Computed mutation trials on a nanobody against pteridine reductase

The target was pteridine reductase from Cellvibrionaceae, and the binder was a nanobody; residues in both are numbered sequentially along the chains shown.

Target sequence: MDSAINPSAPTAIITGSAQRIGKALALALHTQGYNVVLHYFRTSAEPLANKLNAIRAGSAVTVQADLNDAAAANTITQSALQHFSRLDILVNNASSFYPTPIGSATVKQSQDLFNTNALAPFFLSQSCAAPLKEQGGCILNIADIYAETPKRQHTLYCMAKAANAMLTKSLAIELAPDVRVNGIAPGAALWPSETPPSNERDALQKIPLGRIGGTQAIVETALFLLQKGHYITGQIIAVDGGKALAGIA

Starting nanobody sequence: QVQLQESGGGLVQAGGSLRLSCAASGRTSGISAMGWFRQAPGKEREFVAAIGRYTGTTYDADSVKGRFAISRDNAKNTVYLQMNSLKPEDTAVYYCAARAIIRTATSKEPKIYWGQGTQVTVSS

Structure prediction before any mutation:
């Protein structure tokens, strides 16, 4: 059977892959047999690529790109096609996250937050559309429960993640029937600094399931949406231990 | 169901040229790639060339690189194989192939459809 048509391993792009959720998703997809394109900007993904290539030679490459750069989408897409000749999954995970208090928010901050959380995912999805269609592939957008239930002092970030949520719905329509597009809205997956806060007990009481989910909770839902959810498109699943709803009750 | 109809095979002298065509009909909307394989007497079927429906990316086997060129007319669901500088070792039955993505509510599976083949004979 023709290797150019069938037998190469499937390929995934993961943006923001060097740490946290992006790293966990890249590891999980690689374990499932995917070749991975590990996007990063500041924190290098080379240690992760080296680990993955030690498991299966030639299975991981890195691409450094600033998602504020107009060329980033093409650079990332071409890395996948040049190294692996196919694209099956796009994970839009890279994100900027910081406070923008009323009175001190700047236009430059608004541009960065919207570019990294919403517009870069759009342009990367547009650049990936043709190769994804050829494989009947999928897009997964990492949203945030703060798109629906805002975080104090983060108005611009919350607006950008609301735009990210709408991107999932719109792309699902535009890329059907060939490409499914879904999102995960994490909440309470990791501590902000990856260490518990000093009032860990009080923070956990705000989570109905009484614990943080860890990156594994996100990975499990991601793999379901990407590999098994063949009739699911345009959906954003909160994976937050119930946190988004606890403020209502 | 996808049906594939090859044409353009025949006898040609070494150094000559030939152009194969393959038209797809039936449920063509699911086709994601089309291409050519060949089988010489006593040998296994081997890949020759393919083209992606959406990217237009072409793939060539090393044995034909620089001599054969695959192209596609998307409106006609047809692919062409231009074969130049033909050699006696290019003698084979050439099969058109189409890859389709078959989707159900619970699965996504590729399926390969095959034509009946067309003979290409390159004489010395």
């Amino acid at each position: 059977m023709d290797s150019a048509i069938n037998p190469s391993a499937p390929t995934a792009i993961i943006t923001g892959s060097a740490q946290r959720i992006g790293k966990a998703l890249a590891l999980a997809l690689h374990t499932q047999g995917y070749n991975v394109v590990l996007h990063y900007f500041r924190t290098s993904a080379e240690p992760l690529a080296n680990k993955l290539n030690a498991i299966r030679a030639g299975s991981a490459v890195t691409v450094q790109a600033d998602l504020n750069d107009a060329a980033a989408a093409n650079t990332i897409t071409q890395s996948a096609l040049q190294h692996f000749s196919r694209l099956d999954i796009l994970v839009n995970n890279a994100s900027s996250f910081y406070p923008t208090p009323i009175g001190s928010a700047t236009v430059k901050q608004s541009q960065d937050l919207f570019n990294t959380n919403a517009l870069a995912p759009f342009f990367l999805s547009q650049s990936c559309a043709a190769p994804l269609k050829e494989q009947g592939g999928c897009i997964l957008n990492i949203a945030d429960i703060y798109a629906e239930t805002p975080k104090r002092q983060h108005t611009l970030y919350c607006m950008a993640k609301a735009a990210n949520a709408m991107l999932t719905k719109s792309l699902a329509i535009e890329l059907a029937p060939d490409v499914r597009v879904n999102g995960i809205a994490p909440g309470a997956a990791l501590w902000p600094s990856e260490t518990p806060p000093s009032n860990e007990r009080d923070a956990l009481q705000k989570i109905p399931l009484g614990r943080i989910g860890g990156t594994q909770a996100i990975v499990e839902t991601a793999l379901f949406l990407l590999q098994k959810g063949h009739y699911i498109t345009g959906q954003i699943i909160a994976v937050d231990g119930g946190k988004a709803l606890a403020g209502i009750a | 169901q996808v049906q594939l109809q090859e044409s353009g095979g025949g006898l040609v002298q070494a150094g000559g040229s030939l152009r194969l065509s393959c038209a797809a009909s039936g449920r063509t909307s699911g086709i994601s790639a089309m291409g050519w394989f060949r089988q010489a007497p006593g040998k296994e079927r081997e890949f020759v060339a393919a083209i992606g429906r959406y990217t237009g990316t072409t793939y060539d086997a090393d044995s034909v690189k620089g001599r054969f060129a695959i192209s596609r007319d998307n409106a006609k669901n047809t692919v062409y194989l231009q074969m130049n500088s033909l050699k006696p070792e290019d003698t084979a039955v050439y099969y058109c192939a189409a890859r389709a993505i078959i989707r159900t509510a619970t699965s996504k599976e590729p399926k390969i459809y095959w034509g009946q083949g067309t003979q290409v004979t390159v004489s010395s």

All structures and outcomes here were computed, not measured: each mutation was judged by how a structure prediction model scored the interface with and without it.

The first trial combined S107G and K108I, both in CDR3 of the starting design, which served as the first baseline. S107 made only slight contact with the target's H230, while the K108 side chain hydrogen-bonded to the backbone of the target's Q135 and G136 and packed against G136. The double mutant was less likely to bind, by the model, and the baseline stood. I108 still packed on G136 but had no hydrogen bonds there, and G107 touched H230 as lightly as before. The likely reason is that isoleucine cannot replace lysine's polar contacts, though the pair was not separated.

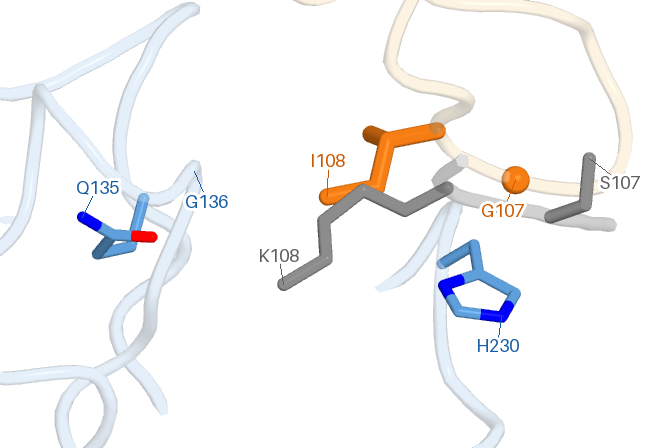
K108I and S107G with the target's Q135, G136 and H230; old side chains are gray, new ones orange and target residues blue. Dashes in these pictures mark polar contacts in a single prediction; the text follows the consensus of the predictions, so the two can differ.

The second trial paired G52Y in CDR2 with R99V in CDR3. G52 lay close to the target's E134 with little contact, and the R99 side chain hydrogen-bonded to the backbone of E134. This pair underperformed the baseline in silico and was dropped. Y52 packed on the target's I5 and E134, and V99 packed on I5, but the R99 hydrogen bond was gone, as was one from the backbone of the binder's R53 to E134. The added packing probably did not make up for the lost polar contacts.

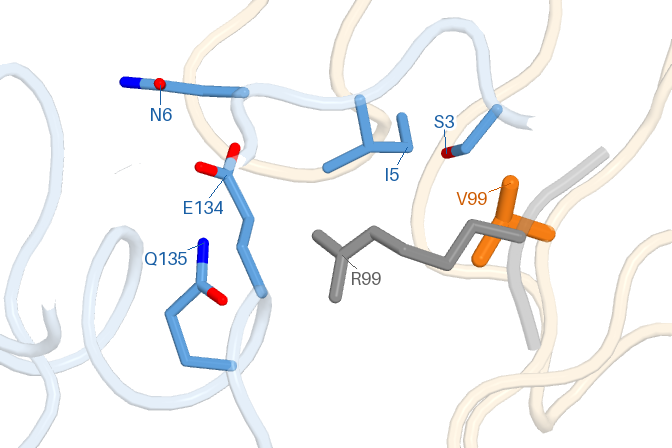
R99V with the target's S3, I5, N6, E134 and Q135.

Trial 3 tested I101F alone. I101, in CDR3, packed against the target's Q135. The model ranked the mutant level with the baseline, which was kept. F101 packed on Q135 just as isoleucine had, and small gains and losses of hydrogen bonds to E134 elsewhere left no clear balance. One large hydrophobic side chain seems to have stood in for another.

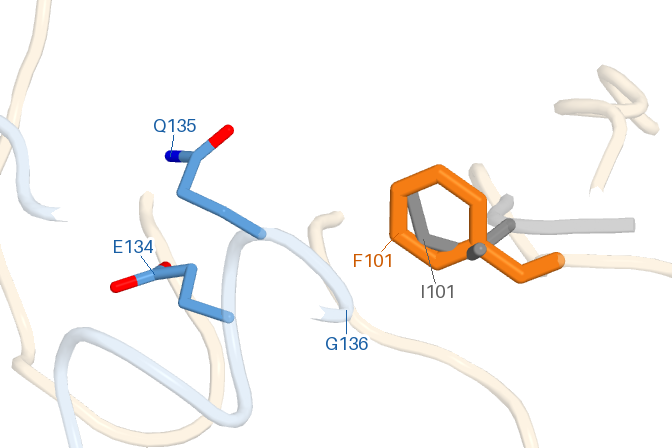
I101F with the target's E134, Q135 and G136.

In trial 4, I101L was joined to S107M. The starting contacts were those already described: I101 against Q135, and S107 lightly against H230. By the model, this version was less likely to bind, so neither mutation was kept. M107 did pack on H230, but L101 spread itself thinly over K133, E134, Q135 and G136, and the binder's A105 no longer packed on the target's Y231. Weaker packing at position 101 may explain the drop, though M107 could have contributed.

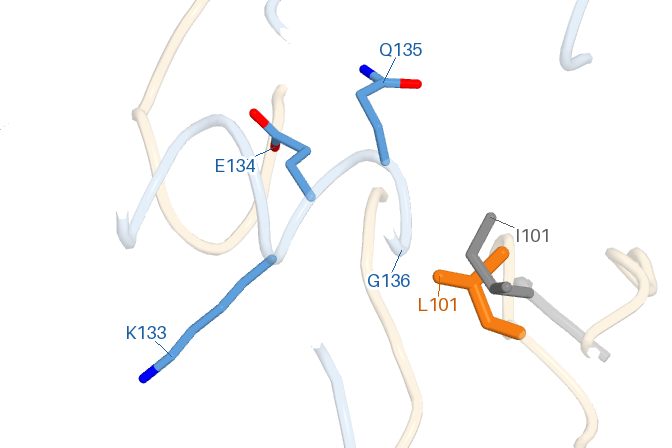
I101L with the target's K133, E134, Q135 and G136.

Trial 5 brought together G52R and Y54W, both in CDR2. G52 still offered little to E134, whereas Y54 packed on the target's A130, K133 and E134, hydrogen-bonded to D178 and made a backbone hydrogen bond to E134. The pair outperformed the baseline in silico and became the new baseline. R52 formed a salt bridge with E134 and hydrogen bonds to N6 and the backbone of I5. W54 kept the packing and the backbone hydrogen bond but lost the one to D178. Arginine's positive charge suits the acidic E134, a plausible source of the gain, although this trial could not divide credit between the two.

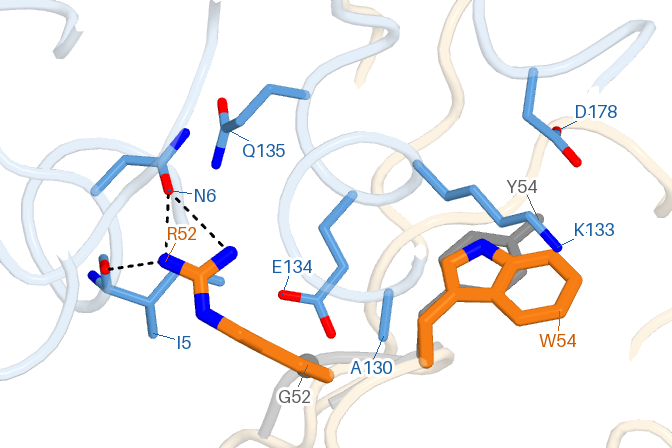
Y54W and G52R with the target's I5, N6, A130, K133, E134, Q135 and D178.

Trial 6 made two small changes in CDR3, A97G and A105S. A97 just reached the target's M1, and A105 packed on Y231. The outcome was about even with the baseline, which was retained. G97 and S105 kept the same contacts as the alanines they replaced. With side chains this small, little change was to be expected.

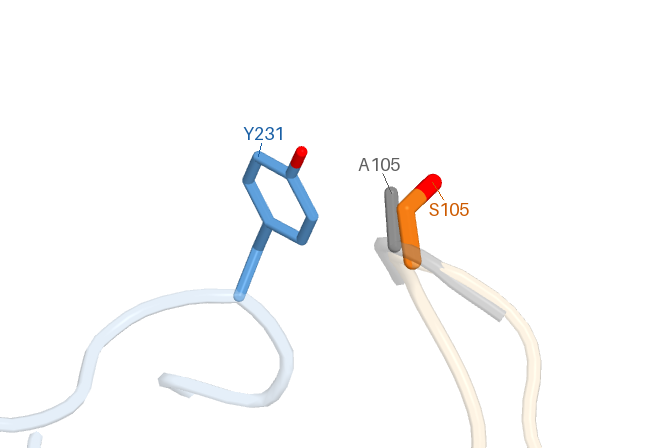
A105S with the target's Y231.

Trial 7 combined T55D in CDR2 with R103M in CDR3. T55 packed on the target's A130, P131 and E134 and hydrogen-bonded to E134 through both its side chain and its backbone. R103 packed on D178 and hydrogen-bonded to the backbone of P177 and D178. The double mutant was much less likely to bind, by the model, and was discarded. The model could not place it reliably on the target, so its new contacts cannot be read. An aspartate beside the acidic E134 would be expected to repel it, but the loss of R103 may have mattered as much.

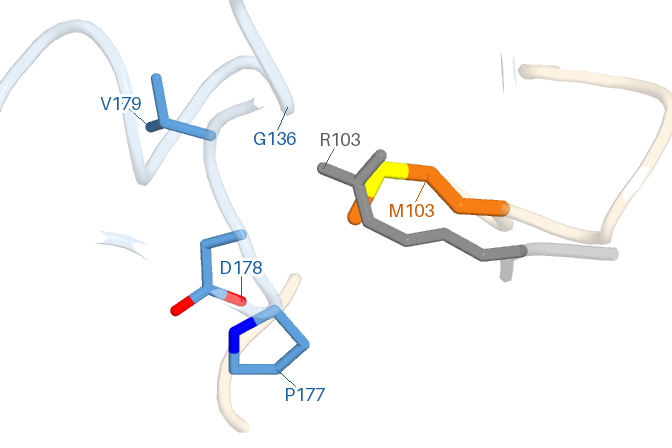
R103M with the target's G136, P177, D178 and V179.

In trial 8, R52N replaced the CDR2 arginine that had bridged to E134 and hydrogen-bonded to N6 and the backbone of I5. The mutant fell below the baseline in the model's ranking, and R52 stayed. N52 packed on E134 but made none of those polar contacts. Asparagine is shorter and uncharged, which probably accounts for the loss.

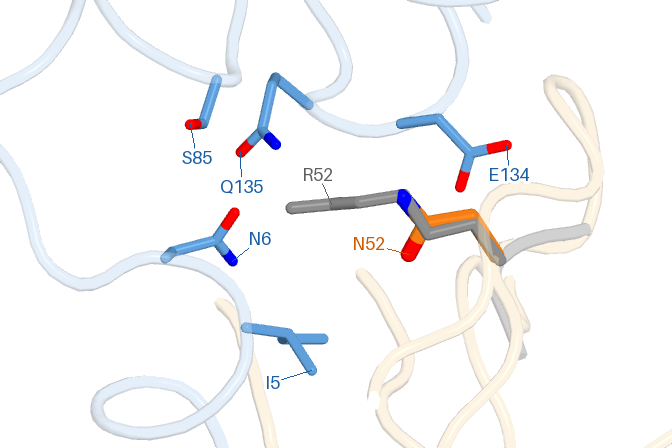
R52N with the target's I5, N6, S85, E134 and Q135.

Trial 9 coupled Y59D in CDR2 with P110Y in CDR3. Y59 packed on the target's I5, and P110 made slight contact with D2. The model rated this pair more likely to bind, and it became the baseline. The nanobody shifted on the target; D59 hydrogen-bonded to the backbone of A4, while Y110 packed on Q135 and hydrogen-bonded to its backbone. Both new side chains can form hydrogen bonds, which may have helped, but their shares are unknown.

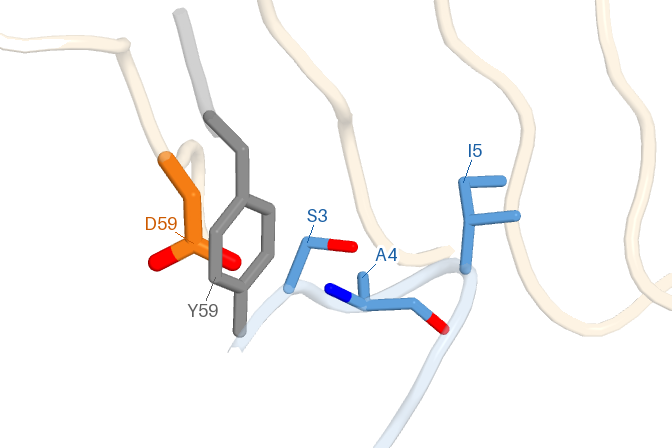
Y59D with the target's S3, A4 and I5.

Trial 10 joined I101S and I112Y, both in CDR3. I101 packed on Q135 and I112 on I5. The result was far worse than the baseline in silico, and both isoleucines stayed. S101 had no lasting contact with the target, Y112 packed on M1 and I5, and the binder shifted, losing contacts to A4 and S3. Serine is probably too small and polar to replace isoleucine at position 101, but the second mutation clouds the reading.

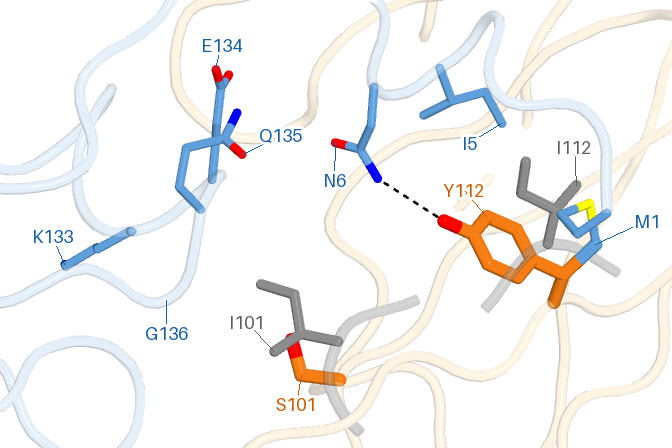
I112Y and I101S with the target's M1, I5, N6, K133, E134, Q135 and G136.

Trial 11 took I112Y by itself, again replacing the isoleucine that packed on I5. On its own it still underperformed the baseline, by the model, though not by the wide margin of the previous pair. Y112 packed on M1 and D2 and hydrogen-bonded to D2, but left I5, and Y110 stopped packing on Q135. A bulkier, more polar side chain may simply suit this hydrophobic spot less well.

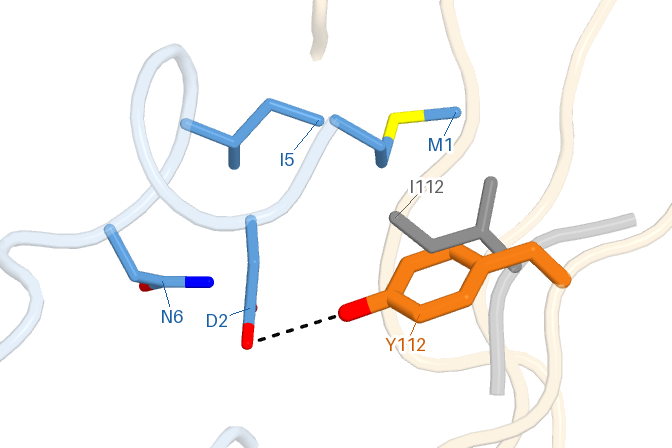
I112Y with the target's M1, D2, I5 and N6.

Trial 12 put I112Y together with T55H. T55 held its packing on A130, P131 and E134 and its two kinds of hydrogen bond to E134, and I112 still packed on I5. This combination, too, was less likely to bind, by the model, and the baseline was unchanged. H55 gained packing on L81 but lost its packing and side-chain hydrogen bond with E134; Y112 stayed on I5. As I112Y had already scored worse alone, the part played by T55H remains uncertain.

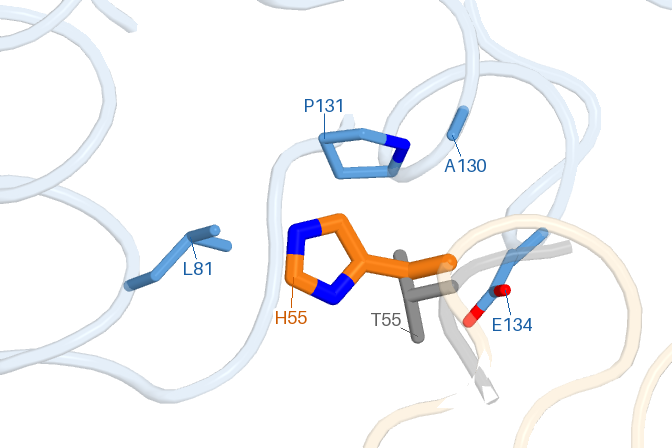
T55H with the target's L81, A130, P131 and E134.

Trial 13 was Y110R, at the CDR3 tyrosine that packed on Q135 and hydrogen-bonded to its backbone. The arginine version ranked below the baseline in silico, so Y110 remained. R110 hydrogen-bonded to the side chain of Q135 but sat near the target's R86. Two positive charges repel, which may explain the drop.

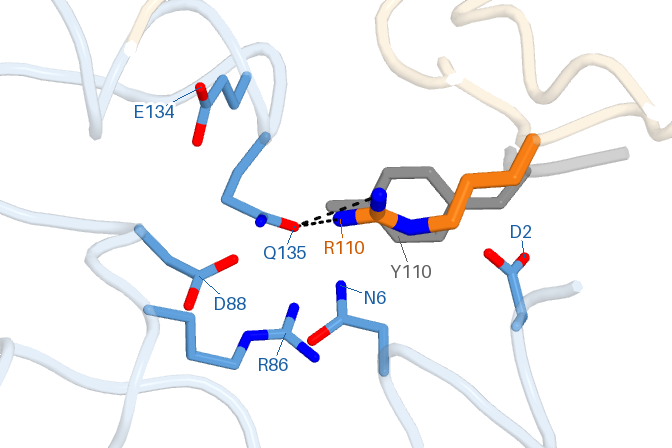
Y110R with the target's D2, N6, R86, D88, E134 and Q135.

Trial 14 introduced T57R in CDR2, where the threonine had no lasting contact with the target. The model found the mutant more likely to bind, and it became the new baseline. R57 packed on the target's L81 and hydrogen-bonded to its backbone, while R52 gave up its salt bridge with E134 and a hydrogen bond to the backbone of S85. The long arginine probably gained by reaching a surface that threonine could not.

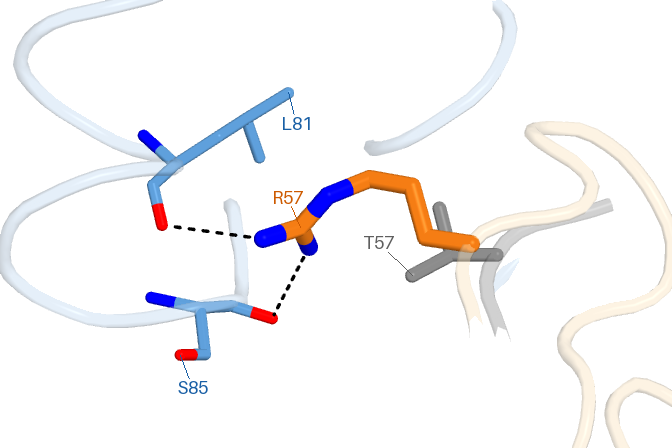
T57R with the target's L81 and S85.

Trial 15 changed two CDR3 residues, R99Y and I101K. R99 hydrogen-bonded to Q135 and the backbone of E134 and packed on I5 and P7, despite lying near R86; I101 packed on Q135. The pair was much less likely to bind, by the model, and was rejected. Y99 packed on I5 and hydrogen-bonded to D2, K101 hydrogen-bonded to the backbone of K133, and the binder shifted, losing contacts to A4, I5 and E134. Trading hydrophobic I101 for a charged lysine near K133 may have hurt, but R99Y could be equally to blame.

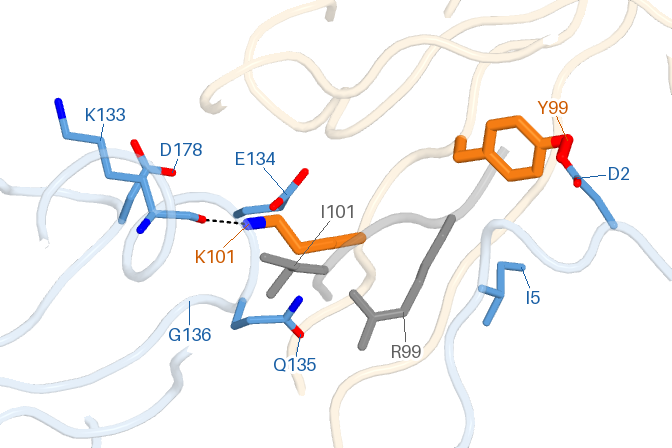
R99Y and I101K with the target's D2, I5, K133, E134, Q135, G136 and D178.

Trial 16 tested R103I. The CDR3 arginine hydrogen-bonded to the backbone of G136 and D178. Replacing it gave a design that underperformed the baseline in silico. I103 found no lasting contact, and Y110 no longer packed on Q135. Isoleucine has no polar group in its side chain to replace those hydrogen bonds, the likeliest reason for the loss.

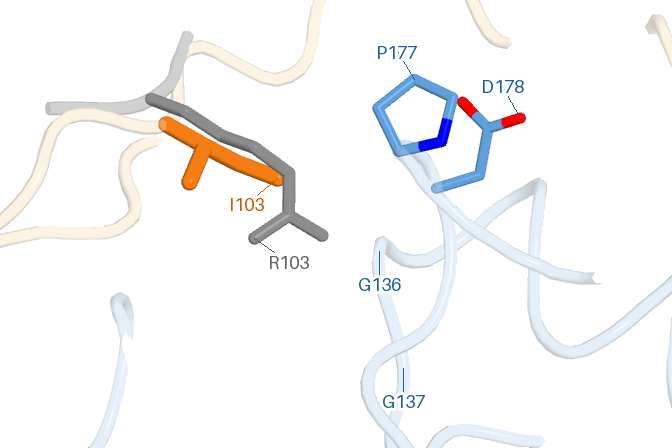
R103I with the target's G136, G137, P177 and D178.

Trial 17 tested R52Y, at the CDR2 arginine that now packed on A4 and E134. By the model, tyrosine made binding less likely, and R52 was kept. Y52 packed on I5, N6 and E134, but contacts from the binder's A33, F47 and D59 to A4 and S3 disappeared. Losing a positive charge beside E134 may also have counted.

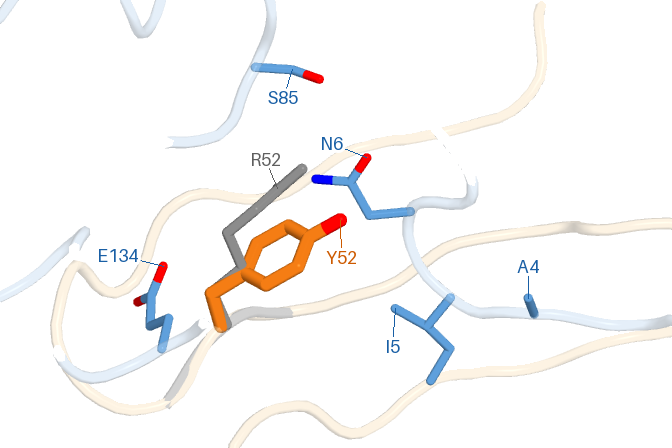
R52Y with the target's A4, I5, N6, S85 and E134.

The best design was therefore the one from trial 14, carrying G52R + Y54W + T57R + Y59D + P110Y. By the model, it was far more likely to bind than the starting nanobody.

Final nanobody sequence: QVQLQESGGGLVQAGGSLRLSCAASGRTSGISAMGWFRQAPGKEREFVAAIRRWTGRTDDADSVKGRFAISRDNAKNTVYLQMNSLKPEDTAVYYCAARAIIRTATSKEYKIYWGQGTQVTVSS

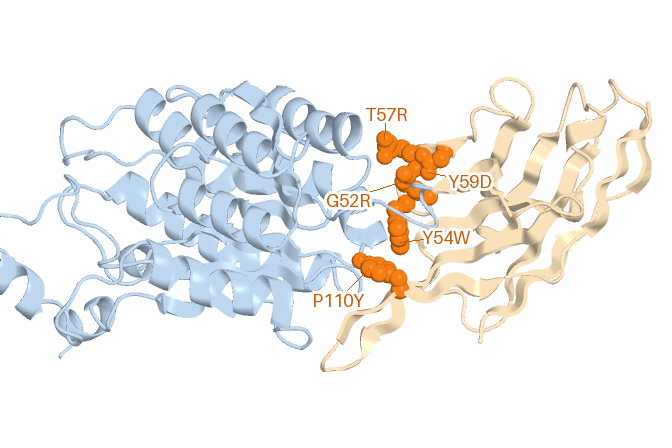
The whole final complex, with the target in pale blue, the binder in pale orange and the side chains that differ from the start shown as orange spheres.

For this target, the predictions favor a CDR2 that grips the stretch from A130 to E134 and reaches out to L81. Position 52 wants arginine: asparagine and tyrosine each scored worse alone. Position 57 also favors arginine, which gains L81. W54 and D59 belong to winning pairs, so their own value is unproven. T55 is best left alone, since aspartate and histidine appeared only in losing pairs.

In CDR3, R103 and K108 appear to hold the backbone around G136 through polar side chains; hydrophobic replacements lost those hydrogen bonds, though only R103I was tested alone. Y110 is preferred to arginine beside Q135, near R86. Position 101 wants a large hydrophobic side chain: phenylalanine matched isoleucine, while leucine, serine and lysine fared worse in pairs. I112 should stay, as tyrosine scored worse alone. R99 is probably worth keeping, though both of its replacements were tested in company. What to avoid, then, is giving up polar contacts for packing alone, placing more positive charge near R86, and, more tentatively, placing negative charge beside E134.